Designing a minibinder against RhiN

The target is the bacterial rhamnogalacturonides degradation protein RhiN.

Target sequence: MKKIYIFLSLALFWGHTVLAGCVESEARSSKAVIEIIHKVNNYWQTTHPKHGRAFWDNAAYHTGNMEAYFLTGKPEYLQFSKDWAVHNEWKGAKSDNKANWKYGYGESDDYVLFGDYQICFQVYADLYNLEPDAYKIARAREVMEYQMSTPERDYWWWLMACIW

Starting binder: SRSDFLDFKKNFLKGAYSRLKAAAKAVTDPDLKAIIEELEAKFEALLEKLNGGDLSDDEKDDILNDMGATLMQINATIKLFRLTNN

Predicted starting complex, target first:
Amino acid sequence: MKKIYIFLSLALFWGHTVLAGCVESEARSSKAVIEIIHKVNNYWQTTHPKHGRAFWDNAAYHTGNMEAYFLTGKPEYLQFSKDWAVHNEWKGAKSDNKANWKYGYGESDDYVLFGDYQICFQVYADLYNLEPDAYKIARAREVMEYQMSTPERDYWWWLMACIW
Amino acid sequence: SRSDFLDFKKNFLKGAYSRLKAAAKAVTDPDLKAIIEELEAKFEALLEKLNGGDLSDDEKDDILNDMGATLMQINATIKLFRLTNN
Repeated sequence: MKKIYIFLSLALFWGHTVLAGCVESEARSSKAVIEIIHKVNNYWQTTHPKHGRAFWDNAAYHTGNMEAYFLTGKPEYLQFSKDWAVHNEWKGAKSDNKANWKYGYGESDDYVLFGDYQICFQVYADLYNLEPDAYKIARAREVMEYQMSTPERDYWWWLMACIW
Repeated sequence: SRSDFLDFKKNFLKGAYSRLKAAAKAVTDPDLKAIIEELEAKFEALLEKLNGGDLSDDEKDDILNDMGATLMQINATIKLFRLTNN
């Protein structure tokens, strides 16, 4: 919950700055926004040194952390998300046994097809694009190929209604 | 009512399809593009069948499930393209 508030607040701040419309004001606002990003994100990373699993909440944070890296160029931010990806073995839910892959509401290594365990793939794709290596997107590719060939027929509605 | 819920599902799937069809335009890999075009044709055929009349609610629900599965296949194909071409 708190992770989402931080990034939503920054988005609203940027919106108001753009609507003000002054080029000189925009330049100063960009510097001020970068300083806020540093203050908030540095605090978060120093108080959350232990990486969690690749579920929707942590994936949402790391999506925002990658944006903070793209805006600031701060290499510590990049490394923080790389360490999280390594911690999770570049996977969402971890089961390697495709016979057990399923949708399920909650947390299990077998819930590979649950959308909450797939949001992390956006972060792995960003890291792949910066420094290409096949292992970074191997699970994401495997899951997409699986869904292409064995589509969810009975749960599609629940996936759409519950997630969206 | 069940009929109202089936109509809601149909409209939801039509909207989702419109968005996925727009997103699919960015897919330039010819093999993935061919897969998407086949799936789009399948979805459109299912929608035509759904609109054809004289279907029971069970028959409509069955077609809607196939339409939903088809959209999930289109979405997965677009995401596979994005992973390998960004």

Every structure and every effect on binding here is a model's prediction, presumably a sensible guess but never a measurement.

Trial 1 makes A76K and N86S in the binder, and predicted binding is reduced. A76, on the binder's third helix, sits against target M144, Q147 and M148, while the terminal N86 only grazes target N129. The model cannot place the variant reliably. A long, charged lysine plausibly fits poorly beside the methionines, though the two edits cannot be separated. The starting binder remains the working design.

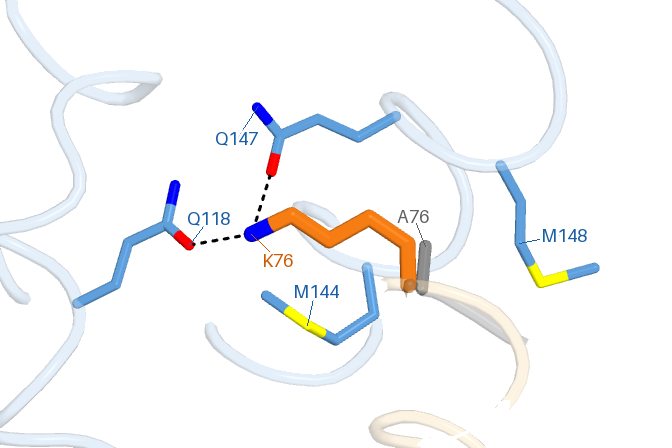
A76K beside target M144, Q147 and M148, with the old side chain gray, the new one orange and target residues blue. These views use one predicted model apiece and draw its polar contacts as dashes; only those that persist from model to model count as bonds in the text.

Trial 2 makes G68N and M72I on the third helix, and comes out ahead in the prediction. G68 hardly reaches target W156. N68 rests against that ring and hydrogen bonds to target W158 and the backbone of R153 and Y155. At binder position 72, methionine's contacts with target E152, W156 and L159 give way to isoleucine's with P151 and W158. An amide suits a loop with free backbone groups, which may explain part of the gain. Both edits enter the working design.

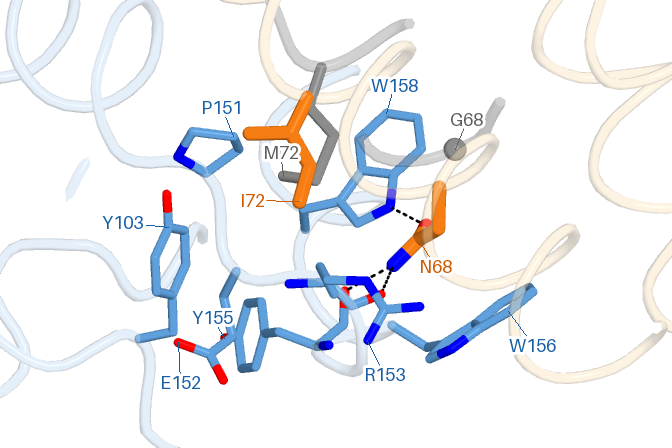
G68N and M72I among target P151, R153, Y155, W156 and W158.

Trial 3 makes Q73M, N75T and A76M, and ranks far lower, with no dependable bound structure. Methionine cannot repeat the hydrogen bond from binder Q73 to the backbone of target M148, and at position 76 it may crowd the patch where alanine fits. Binder N75 touches the target only lightly at this stage. The edits are dropped.

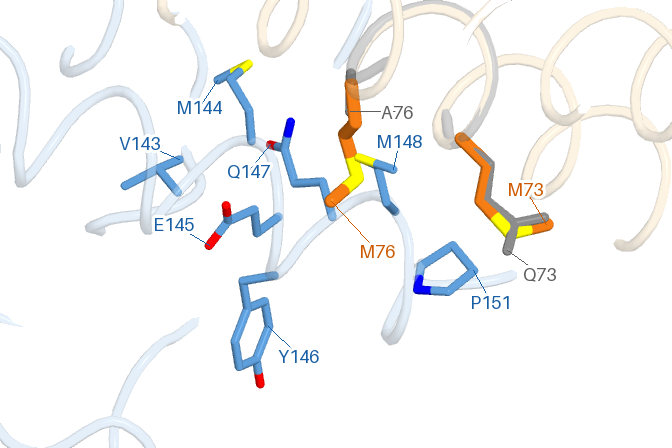
A76M and Q73M, overlaid on the earlier pose, near target M144, Q147, M148 and P151.

Trial 4 combines I35A, N68G and K79F, and is expected to reduce affinity. The binder shifts. Its F79 meets target F121, Q122 and M144, where lysine met M144 and W164, and position 35 on the second helix loses a faint contact with target M148. Glycine at 68 gives up the hydrogen bonds to the target loop, a plausible cost that could mask any benefit from the new ring. The working design stands.

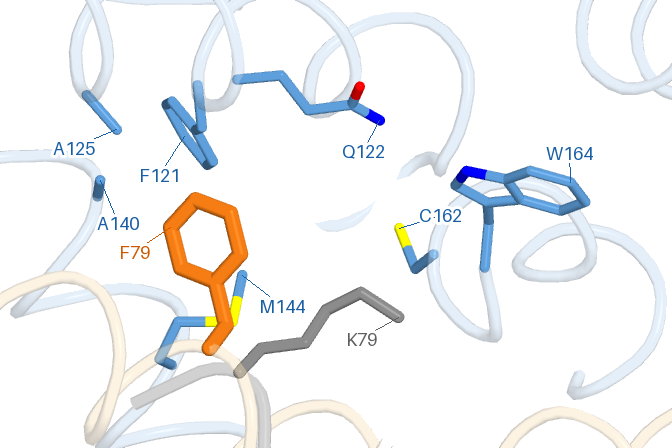
K79F with target F121, Q122, M144 and W164.

Trial 5 makes A16V and I78L, leaving a binder far less likely to bind, by the model. A16, on the first helix, only brushes target W158 and L159, and binder I78 has no consistent partner on the target. No reliable complex emerges, and these contacts do not explain so large a loss. Neither edit is kept.

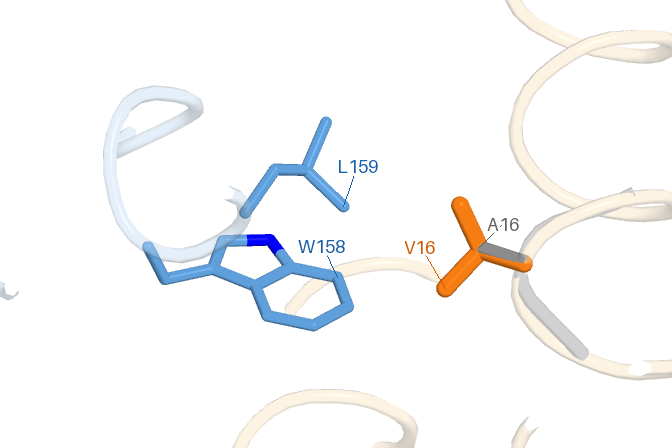
A16V, overlaid on the earlier pose, beside target W158 and L159.

Trial 6 makes R19F, D62E and I72Y, and predicted binding is greatly reduced. The variant's placement is uncertain, so only the old contacts offer clues. Binder I72 nestles against target P151 and W158, where tyrosine may be too bulky. Binder D62 forms a salt bridge with target R153, and glutamate keeps the charge but changes its reach. Binder R19 has no stable contact to lose. The set is discarded.

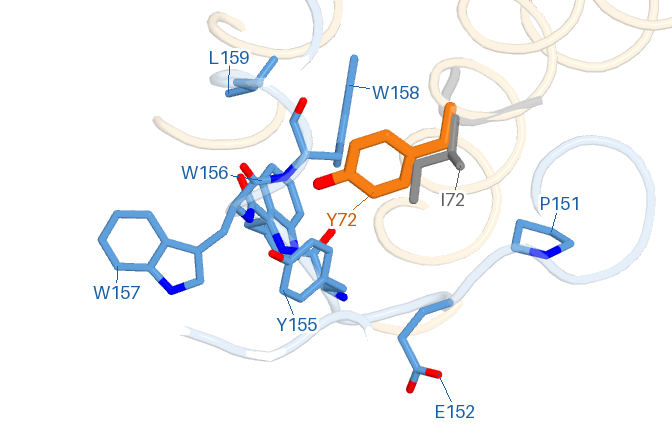
I72Y, overlaid on the earlier pose, near target P151, E152, W156 and W158.

Trial 7 makes F8D, K79F and L83I, and predicted binding is improved. Binder F79 keeps lysine's partners, target M144 and W164, and adds F121, A125 and A140, a nonpolar pocket well suited to an aromatic ring. Binder position 83 stays on target R141 but trades A140 and W164 for A125, Y128 and I137. Position 8 has no lasting target contact either way. Better filling of this helical surface is the likely benefit, and unlike in trial 4, F79 arrives with binder N68 intact. All three edits are carried forward.

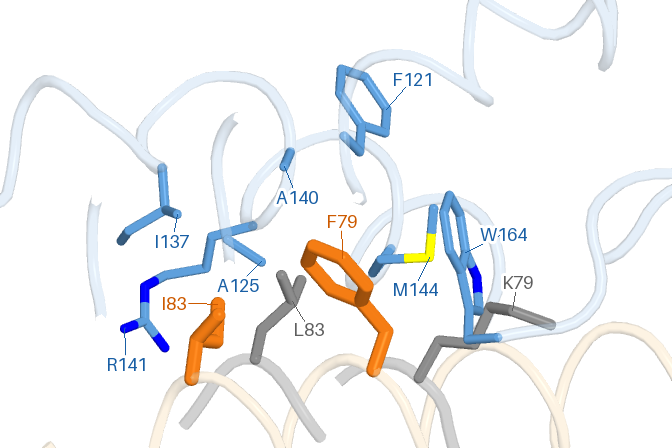
K79F and L83I among target F121, A125, I137, A140, M144 and W164.

Trial 8, K9Y with F79M, comes out behind in the prediction. Binder M79 holds target M144 and W164 but loses F121, A125 and A140, suggesting that a flexible chain fills the pocket less well than a ring. On the first helix, K9 lay against target W156, whereas tyrosine merely skims target R153. The working design keeps K9 and F79.

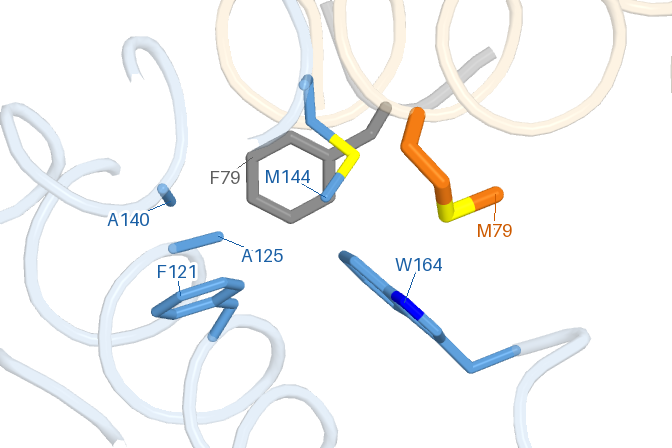
F79M with target F121, A125, A140, M144 and W164.

Trial 9 makes N68L and N75L, and ranks lower. In the working design both asparagines hydrogen bond to target backbone, N68 at E152 and N75 at C162 and W164. Leucine is similar in size, but its side chain cannot form these bonds. The binder docks differently, with L68 on target A140, R141 and M144, and L75 on target L159 and I163. The amides probably help set the binder's orientation, and both stay.

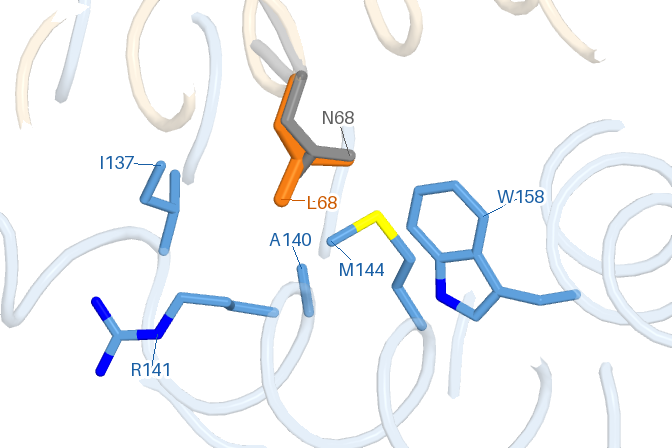
N68L, with the old binder overlaid on the new pose, near target A140, R141 and M144.

Trial 10 makes N75F, F79L and L80P, and is expected to reduce affinity sharply. The model finds no convincing complex. The edits remove the binder's amide at 75, shrink the pocket residue at 79, and replace a leucine lying on target R141, M144 and E145. Proline also lacks the backbone hydrogen a helix needs, so it may distort the third helix. None is adopted.

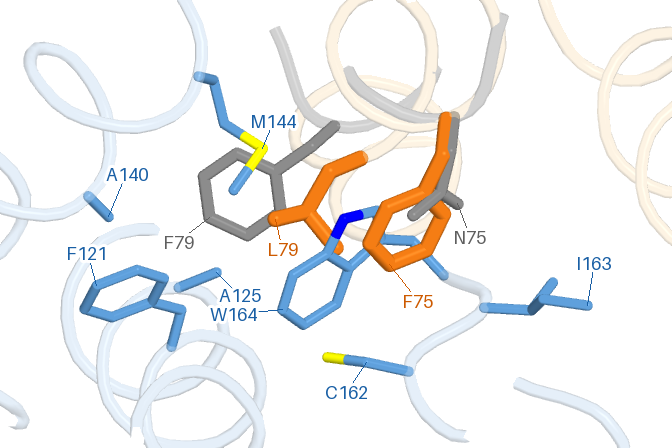
N75F and F79L, overlaid on the earlier pose, near target F121, M144, C162 and W164.

Trial 11 makes F5Y, L80H and R82N, and the result is less likely to bind, by the model. Binder Y5 adds a hydrogen bond to its existing partner, target W156. However, H80 holds none of leucine's contacts, and N82 loses arginine's salt bridge to target D126 while keeping a backbone hydrogen bond to target N129. These losses seem to outweigh the new bond, and the working design is unchanged.

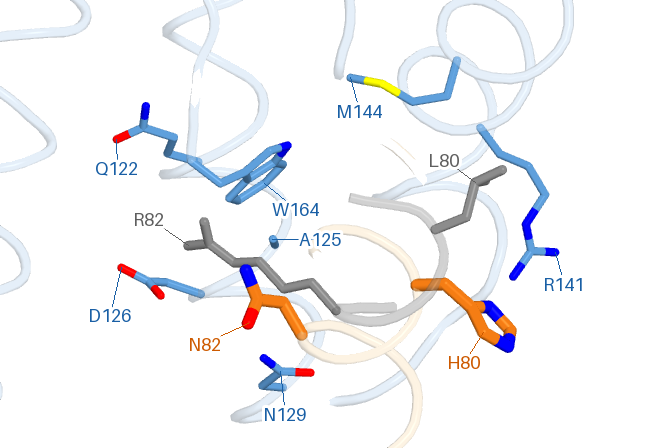
R82N and L80H with target D126, N129, R141 and M144.

Trial 12 pairs N65G with L80M, and is expected to enhance affinity. Binder position 65 nearly lets go of target R153, and M80 stays on target R141 and M144 without reaching E145, so the edited sites do not explain the gain. Elsewhere, binder K9 and A69 gain hydrogen bonds to the backbone of target R153 and E152, respectively, and binder R82 meets target Q122. The binder may simply seat better. Both edits join the working design.

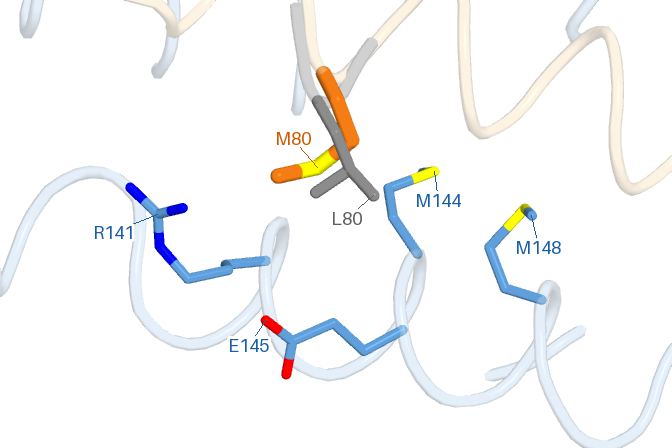
L80M beside target R141, M144, E145 and M148.

Trial 13 makes Q73G, N75V and R82E, and falls far behind in the prediction, without a trustworthy bound arrangement. The binder loses the amides that bond to the backbone of target M148, C162 and W164. Glutamate at 82 would also face target D126 with a like charge. Any of these could contribute, and all are set aside.

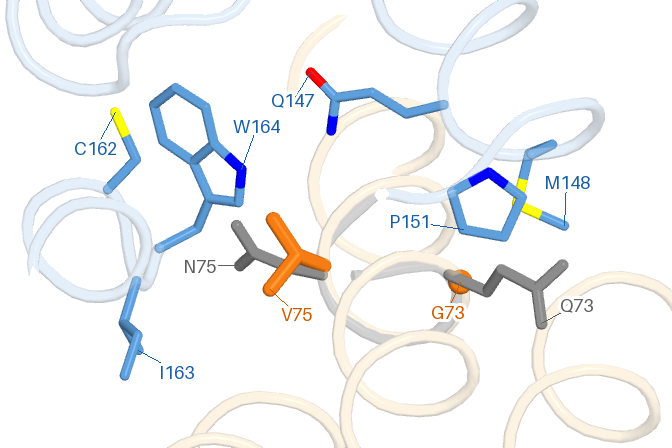
N75V and Q73G, overlaid on the earlier pose, near target M148, P151, C162 and W164.

Trial 14 makes N75E and R82M, and predicted binding is reduced. Binder E75 still bonds to the backbone of target C162 and touches W158, but loses asparagine's hold on target W164. The uncharged M82 keeps its backbone bond to target N129 while giving up Q122 and the salt bridge with D126. Either loss could matter, so the cause is unresolved. Neither edit is retained.

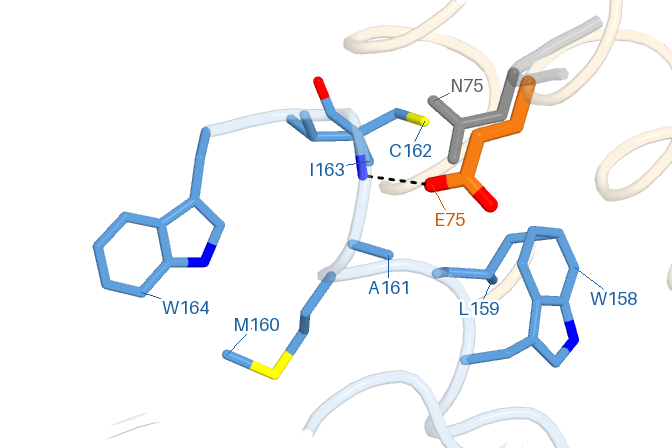
N75E with target W158, C162 and W164.

Trial 15 makes F12V, L13M and N75D, and ranks lower. Binder F12 spans target W156, W157 and M160, whereas the smaller valine reaches only W156. Binder position 13 remains marginal. D75 still touches target W164 but loses asparagine's hydrogen bonds, perhaps because aspartate has the same length without the amide's donor group. The working design stays as it is.

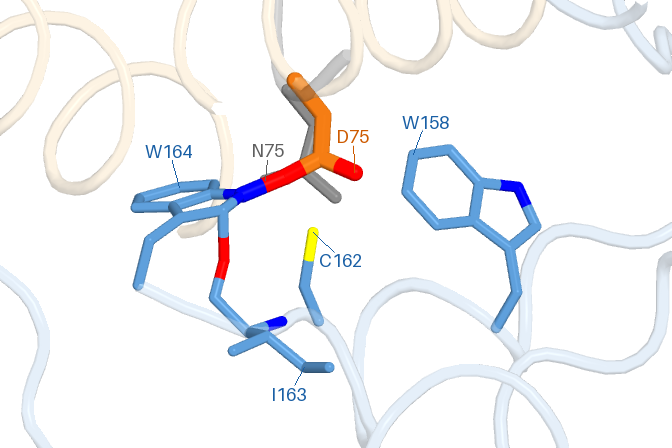
N75D beside target W158, C162, I163 and W164.

The best design overall comes from trial 12. It carries F8D, N65G, G68N, M72I, K79F, L80M and L83I, and ranks far higher than the start in the prediction.

Final binder: SRSDFLDDKKNFLKGAYSRLKAAAKAVTDPDLKAIIEELEAKFEALLEKLNGGDLSDDEKDDILGDMNATLIQINATIFMFRITNN

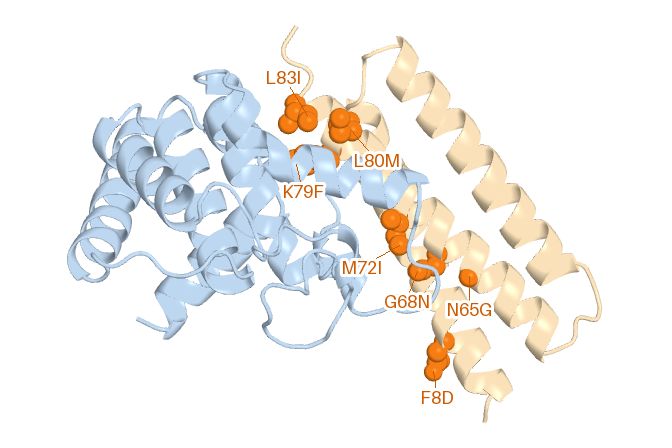
The whole final complex, with the target pale blue, the binder pale orange and side chains that differ from the start as orange spheres.

Against this target, the predictions favor a helix that combines nonpolar packing with amides that bond to target backbone. Because the edits came in groups, each positional preference is an inference. On the target's helical surface, they favor phenylalanine at binder position 79 for the pocket around target F121, A125 and M144, with binder M80 and I83 alongside and a small alanine at 76. Binder N68, Q73 and N75 supply the amides, I72 lies against target P151, and R82 offers positive charge to target D126. At the target's loop, acidic binder D62 and D66 pair with target R153, while F5, K9 and F12 of the first helix cover target W156.

The predictions disfavor designs that replace those amides with nonpolar or acidic side chains, put a long residue at binder position 76 or tyrosine at 72, remove the rings at 12 or 79, drop the positive charge at 82, or place proline or histidine at 80.